Researcher: How does a small helical protein grip a surface where oily and aromatic side chains lie among charged ones? It has to cover nonpolar patches without stranding charges away from water. The target here is bacterial 7,8-dihydroneopterin aldolase.

Target sequence: MDKIIVKGLRVFAYHGVNAEEKRDGQHFIIDLTASVDLSAACASDSIDDTVSYAKIMKTAIRVMTEQSYDLLERVAQRVAEQIFQEYPAVVELEVLLMKPEAPIQAEFEYTAVSITRKRSDFD

Starting minibinder: QTREEYERAMRLLREMQRVHAPYHRLMLRVDEELRAAGVAPGETRRTVDAIRQEMNAILERYLDLIFGV

Modelled complex:
Amino acid sequence: MDKIIVKGLRVFAYHGVNAEEKRDGQHFIIDLTASVDLSAACASDSIDDTVSYAKIMKTAIRVMTEQSYDLLERVAQRVAEQIFQEYPAVVELEVLLMKPEAPIQAEFEYTAVSITRKRSDFD
Amino acid sequence: QTREEYERAMRLLREMQRVHAPYHRLMLRVDEELRAAGVAPGETRRTVDAIRQEMNAILERYLDLIFGV
Repeated sequence: MDKIIVKGLRVFAYHGVNAEEKRDGQHFIIDLTASVDLSAACASDSIDDTVSYAKIMKTAIRVMTEQSYDLLERVAQRVAEQIFQEYPAVVELEVLLMKPEAPIQAEFEYTAVSITRKRSDFD
Repeated sequence: QTREEYERAMRLLREMQRVHAPYHRLMLRVDEELRAAGVAPGETRRTVDAIRQEMNAILERYLDLIFGV
């Protein structure tokens, strides 16, 4: 199925279980892959026949910043819920939510959660 | 929109969260304490929700400017 992709969306937020994370915040990186039938937009060249990646980014930033959560799993789930609610044409969504600055004394690029949700998962 | 404008907008969003996050946590705690005490939903919970809604509306307007939507 056709896809709309947002890769590397950087958002500062206060998610996390540790007191330092709740006090100081950190940067998160979000990859979103939305499955959408794009055949109409491909034929028409009309923005009305697609799902705006800018609006998807806006929704993700709003979810990331309007409330804080302890678990990345919960944050990723909330992003998926809101995307499905606001963009009826999206039938599947993959969310990769990364913590490159996680307060762990180790060398790594990031820790992350990845979830895949279908619209039917919310029936 | 320039990169500098976007980066400034994201810094302002970070500063808004710095105030909002602890306030939101406090309001959730207050609501839980009231529920545990058997206090029925009322003006206090409606007031907390209204403040969150207003802060979210301000955020939404700002994001509209940044993304041109």

Modeller: Every structure and outcome here is a computed prediction, and none comes from experiment. Each design is compared with the template, meaning the best design so far. At first that is the starting binder, which has no reliable placement on the target. Mutations are always in the binder, and I identify target residues as such.

Researcher: What happens with A21→D and R25→Q, in the first helix?

Modeller: The pair is predicted to be damaging. It makes the helix more negative, but neither version settles on the target, so there are no contacts to explain the result.

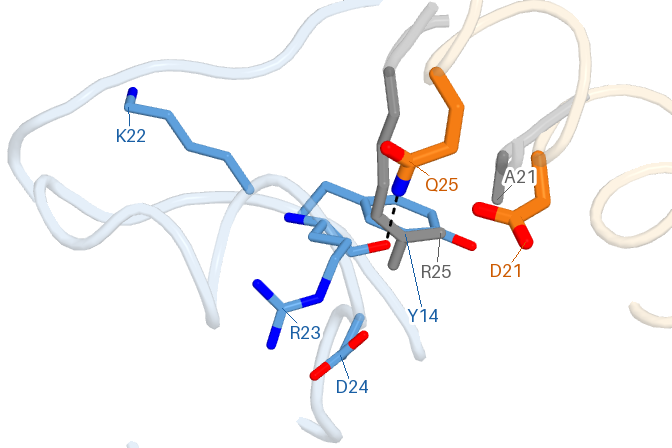
A21→D and R25→Q near target Y14, K22, R23 and D24, with the old binder laid onto the new pose, old side chains gray, new ones orange and target residues blue. Throughout, dashed lines are the polar contacts of just the one model drawn; a bond that most other predictions lack is treated as absent in the text.

Researcher: And Q17→M and R25→M, with L63→M in the second helix?

Modeller: This is also predicted to be damaging. Methionine offers a flexible, nonpolar surface, but the binder's position remains uncertain.

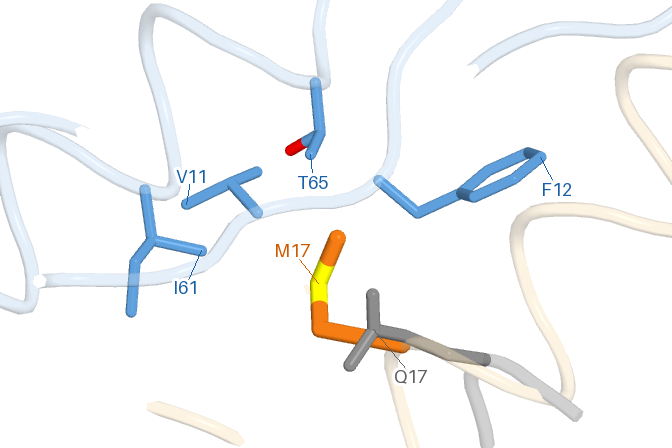
Q17→M near target V11, F12, I61 and T65, with the old binder overlaid on the new pose.

Researcher: What about L13→W with Q17→N?

Modeller: Together they are predicted to be damaging. The first helix gains a large ring and a shorter amide, with no dependable contacts before or after to say why it fares worse.

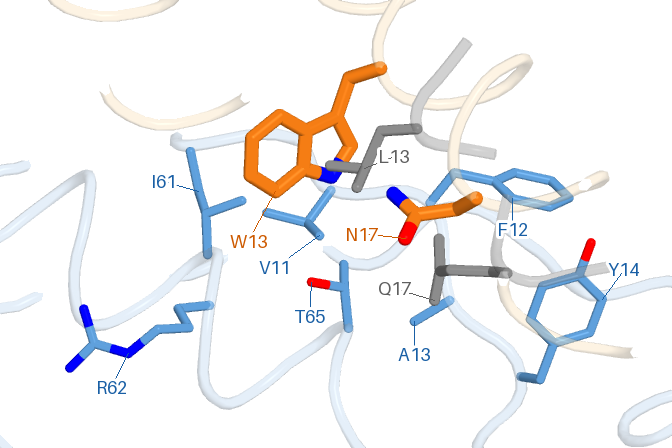
L13→W and Q17→N near target F12, Y14, I61 and T65.

Researcher: How do Q17→E, H24→N and R45→E fare?

Modeller: They are predicted to be damaging. Each helix becomes more negative and the binder still lacks a clear placement, so I cannot single out a cause.

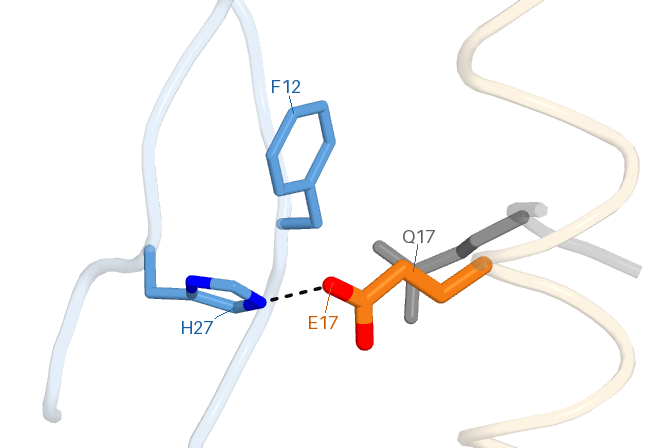
Q17→E near target F12 and H27, with the old binder overlaid on the new pose.

Researcher: And L13→W with Q17→E?

Modeller: That is predicted to be strongly advantageous, and it becomes the template. The binder now takes a definite position, with W13 against target I61 and E17 against target F12. Tryptophan offers isoleucine a broad nonpolar face, while glutamate can lay its methylene groups along an aromatic ring.

This differs from the earlier tryptophan design only at position 17, so glutamate is favored over asparagine here, perhaps for its reach or charge. Yet Q17→E also appears in a damaging combination, so it is no guarantee.

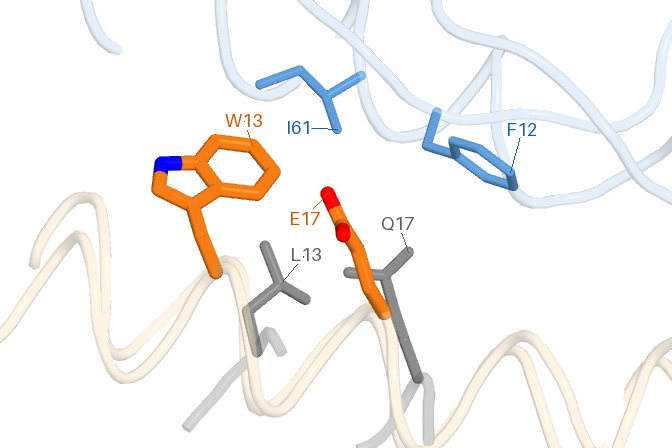
L13→W and Q17→E with target F12 and I61, the old binder overlaid on the new pose.

Researcher: From that template, what do H24→N and G68→A do?

Modeller: They are predicted to be severely damaging. In the template, H24 rests against target Y14 and hydrogen-bonds to the backbone of target K22, while G68, in the tail, has no lasting contact. The mutant loses its defined placement. Glycine may allow a backbone turn that alanine resists, but this design cannot separate the mutations.

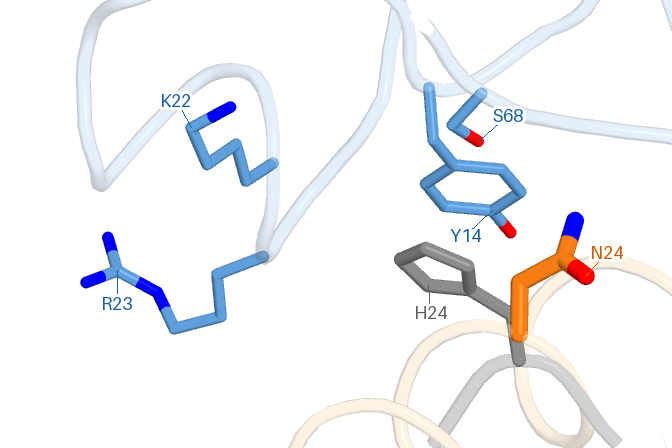
H24→N near target Y14, K22, R23 and S68, overlaid on the template's pose.

Researcher: What about H24→W and F67→Y?

Modeller: The combination is predicted to be damaging, though the binder stays docked. W24 keeps histidine's contacts and also reaches target Q67 and S68. In the second helix, F67 lies against target A54, M57, K58 and I61, and tyrosine loses the alanine contact, perhaps because its hydroxyl suits that largely nonpolar patch poorly.

Elsewhere, H20 gains a hydrogen bond to the backbone of target T65, R52 gains one to target Q67, and L28 meets target R23, while M16 leaves target T65. Added contacts need not make a better design.

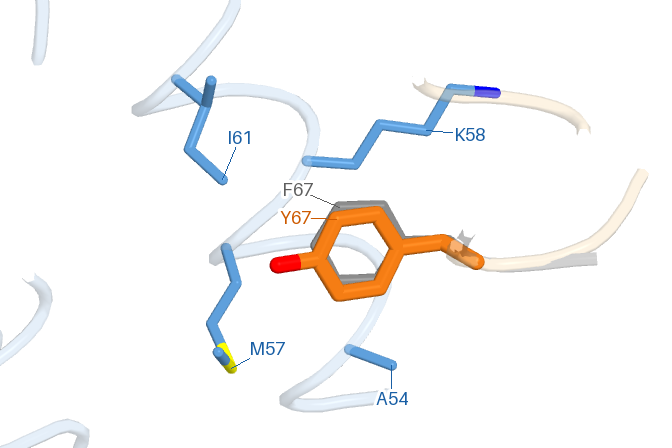
F67→Y with target A54, M57, K58 and I61.

Researcher: Suppose H24→N comes with N56→D and L63→M?

Modeller: That set is predicted to be damaging, and the binder shifts. N24 keeps histidine's contacts and adds a hydrogen bond to target S68. Position 56 trades a hydrogen bond to the backbone of target E66 for a salt bridge with target R62, which E60 loses. L63 lies against target K58, I61 and R62, whereas M63 meets target A54 and K58. Aspartate cannot donate a hydrogen bond as asparagine does and may compete for the arginine, though methionine could also drive the shift.

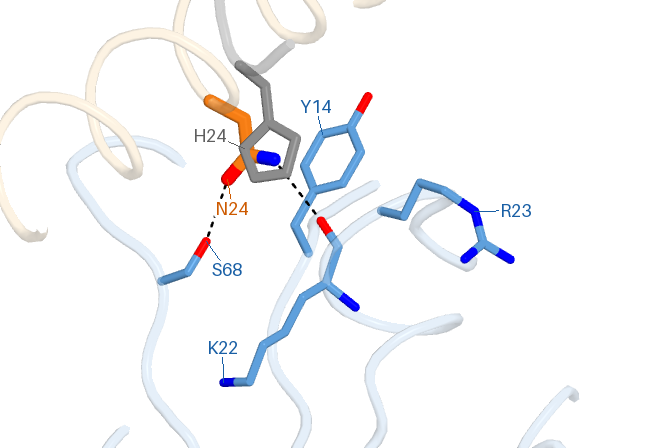
H24→N with target Y14, K22, R23 and S68.

Researcher: What of E17→L, A21→S and F67→D?

Modeller: These are predicted to be severely damaging, leaving no reliable docking. They alter E17's contact with target F12, A21's slight touch on target Y14 and the whole F67 patch. Aspartate is a plausible culprit, since burying a charge against nonpolar side chains is costly.

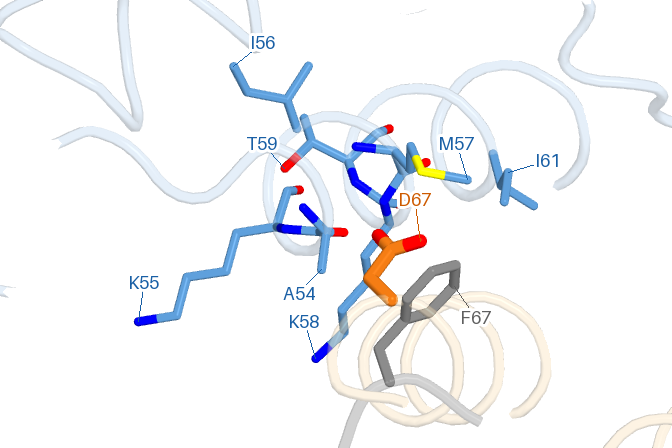
F67→D near target A54, M57, K58 and I61, overlaid on the template's pose.

Researcher: And A21→T with F67→M?

Modeller: This pair too is predicted to be severely damaging, and the interface becomes uncertain. Methionine is nonpolar but lacks phenylalanine's rigid, flat face. Threonine is less suited to helices than alanine and may crowd target Y14. Either could be responsible.

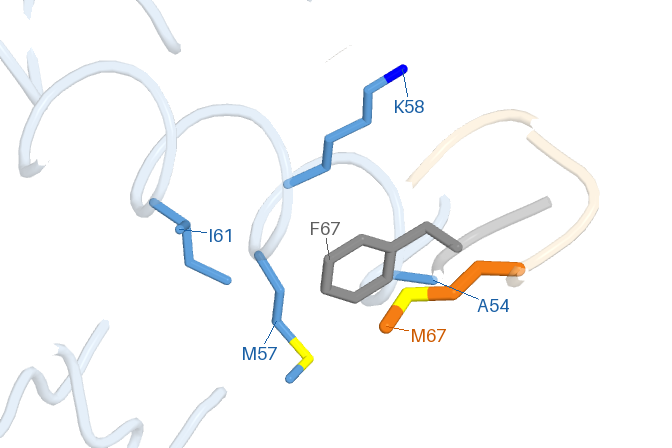
F67→M near target A54, M57, K58 and I61, overlaid on the template's pose.

Researcher: How about A21→L, R52→Q and F67→Y?

Modeller: They are predicted to be highly damaging, with no settled placement. An earlier design stays docked with Y67, which casts suspicion on the bulkier leucine beside target Y14, or on shortening R52, which lies against target Q67.

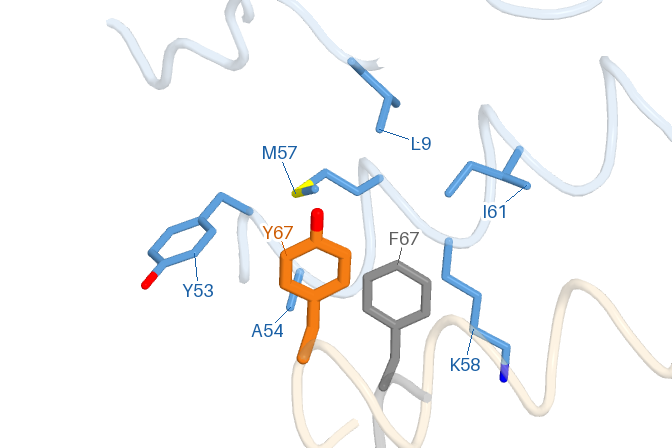
F67→Y near target Y53, A54, M57, K58 and I61, overlaid on the template's pose.

Researcher: What follows from M16→I, H24→Y and L59→H?

Modeller: The effect is predicted to be severely damaging. In the template, M16 leans on target T65 and L59 just brushes it, but the mutant has no trustworthy contacts. A branched isoleucine and a polar histidine may disturb that region, or tyrosine may fit poorly beside target Y14.

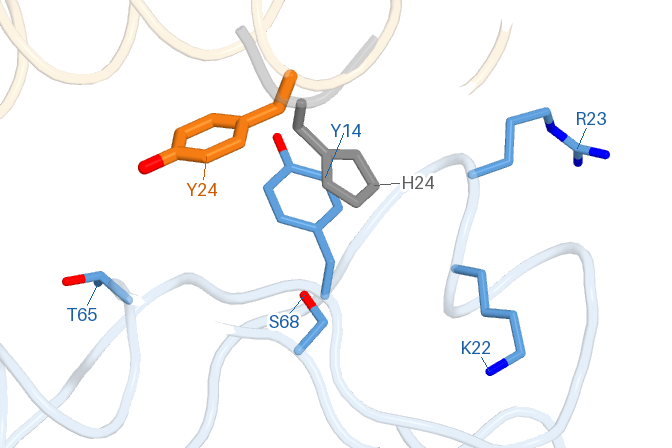
H24→Y near target Y14, K22, R23 and S68, overlaid on the template's pose.

Researcher: And H24→V with E60→W?

Modeller: That is predicted to be strongly damaging, and the docking is no longer clear. Valine's side chain cannot hydrogen-bond to the backbone of target K22, and tryptophan cannot replace E60's salt bridges with target K58 and R62. Either polar loss could matter.

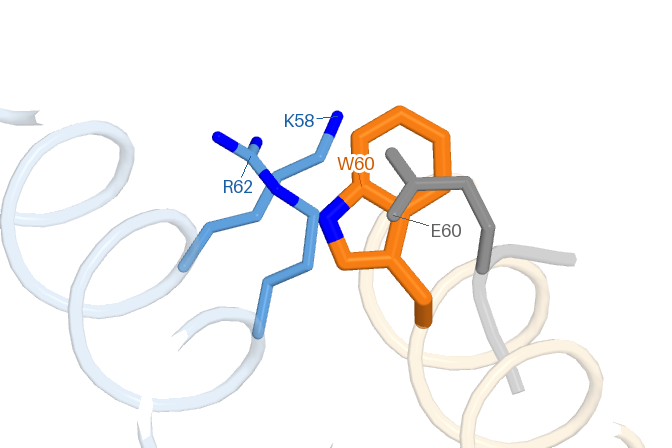
E60→W with target K58 and R62.

Researcher: What do H20→P, L63→F and F67→I do?

Modeller: They are predicted to be severely damaging, leaving the binder without a definite position. H20 normally contacts target Y14 and T65, and proline there probably disrupts the helix. The other mutations reshape the side chains covering target I61, so simply staying hydrophobic may not suffice.

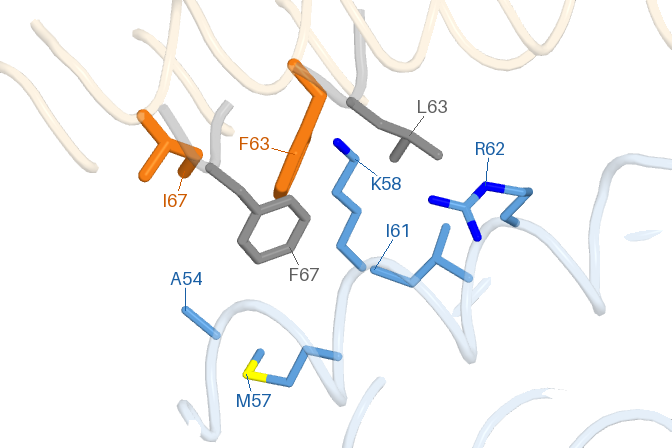
L63→F and F67→I near target A54, M57, K58, I61 and R62, overlaid on the template's pose.

Researcher: What about E17→R, R52→N and E60→Q?

Modeller: This set is predicted to be highly damaging, with no dependable interface. It reverses the charge beside target F12, shortens the side chain at target Q67 and neutralizes the partner of target K58 and R62. Glutamine preserves glutamate's size, so charge may matter at position 60, but the accompanying mutations cloud that inference.

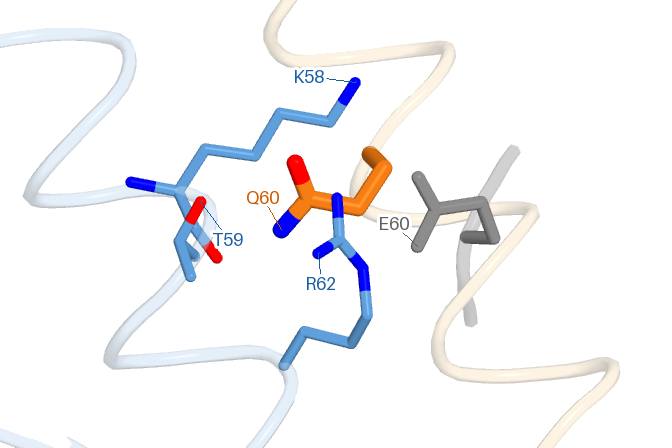
E60→Q near target K58, T59 and R62, overlaid on the template's pose.

Researcher: And L59→V, E60→L and L63→Y?

Modeller: Those are predicted to be severely damaging, and the placement becomes unreliable. All sit opposite the target helix bearing K58, I61, R62 and T65. Leucine cannot form the salt bridges, tyrosine may be too bulky, and valine may weaken the binder's helix.

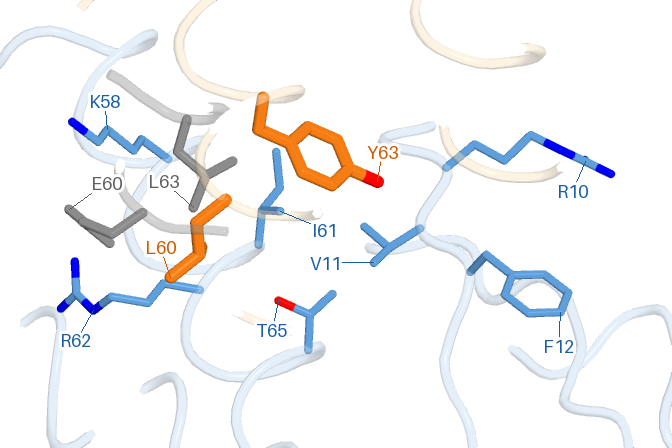
E60→L and L63→Y with target F12, K58, I61, R62 and T65.

Researcher: How does M16→F fare with H24→W?

Modeller: The pair is predicted to be strongly damaging, with no clear docking. W24 is compatible with docking in an earlier design, so the trouble may be a rigid ring replacing flexible methionine beside target T65, or the combined bulk.

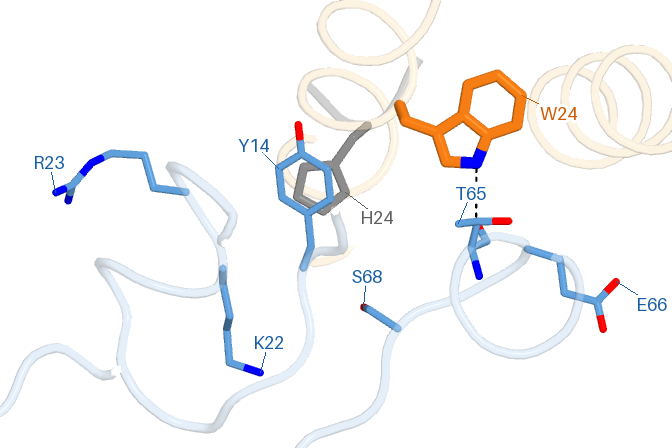
H24→W with target Y14, K22, R23, T65, E66 and S68.

Researcher: What about H24→N with T47→I?

Modeller: This is predicted to be advantageous, and both mutations enter the template. Like histidine, N24 contacts target Y14 and hydrogen-bonds to the backbone of target K22. Elsewhere, R52 gains a hydrogen bond to target Q67. Position 47 makes no lasting target contact either way, though isoleucine may support the second helix better than threonine.

Neither mutation can take sole credit. Still, asparagine evidently can fit at position 24, suggesting that its earlier setbacks depend on the surrounding sequence.

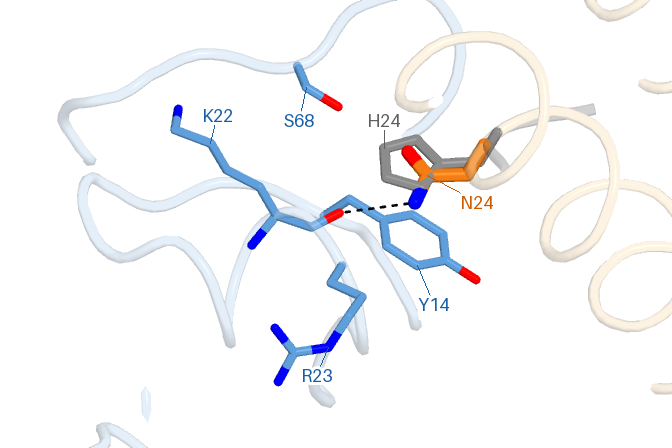
H24→N beside target Y14, K22, R23 and S68.

Researcher: And R8→Y, W13→L and E32→A on that template?

Modeller: They are predicted to be advantageous and are carried forward. Positions 8 and 32, in the first helix, have no persistent target contact before or after. The restored L13 only grazes target I61, where tryptophan rests against it, and M16 loses its contact with target T65. The contacts therefore do not explain the gain, although alanine may stabilize the helix. Tryptophan at 13 proves dispensable in this setting.

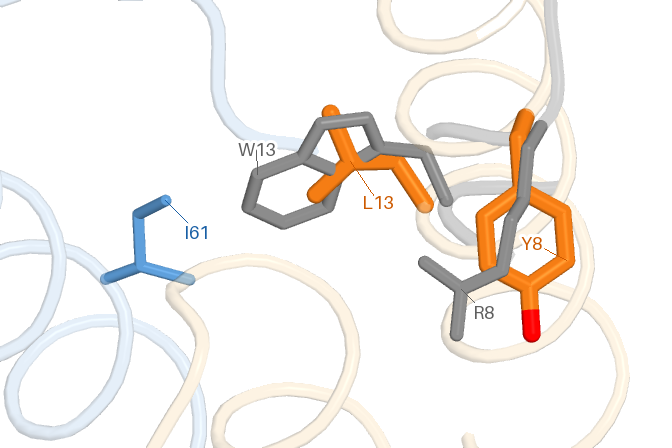
W13→L and R8→Y, with target I61 shown.

Researcher: Which design is best overall?

Modeller: That one. Relative to the start it carries R8→Y, Q17→E, H24→N, E32→A and T47→I, a combination predicted to be strongly advantageous, with a confidently modelled interface.

Final sequence: QTREEYEYAMRLLREMERVHAPYNRLMLRVDAELRAAGVAPGETRRIVDAIRQEMNAILERYLDLIFGV

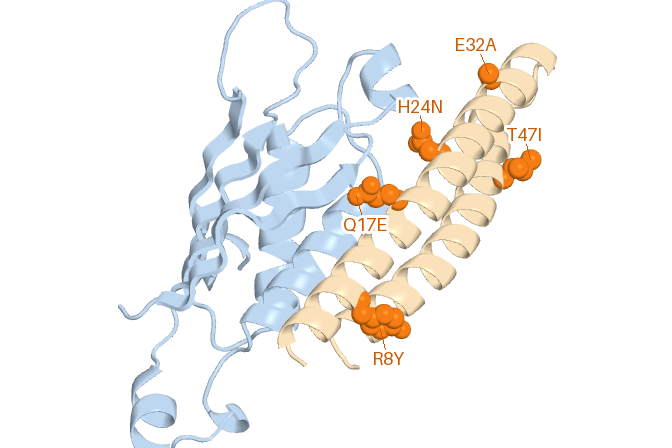
The whole final complex, with the target pale blue, the binder pale orange and side chains that differ from the start as orange spheres.

Researcher: So what does this target want from a binder?

Modeller: The predictions favor two helices that combine nonpolar packing with well-placed polar groups. On the first, they favor glutamate at 17 against target F12, histidine at 20 against target Y14 and T65, and leucine at 28 along target R23. Position 24 suits a compact hydrogen-bond donor, asparagine or histidine, that touches target Y14 and reaches the backbone of target K22.

On the second, they favor leucine at 63 and phenylalanine at 67, together covering target A54, M57, K58, I61 and R62. Acids border that patch, with E60 pairing with target K58 and R62, and D64 with target K58. R52 and N56 supply hydrogen bonds to target Q67 and the backbone of target E66, respectively.

The cautions all come from combined mutations, so they are tentative for any single position. The predictions disfavor designs that remove the acid at 17 or 60, replace L63 or F67, enlarge A21, put a branched or aromatic side chain at 16, or introduce proline at 20.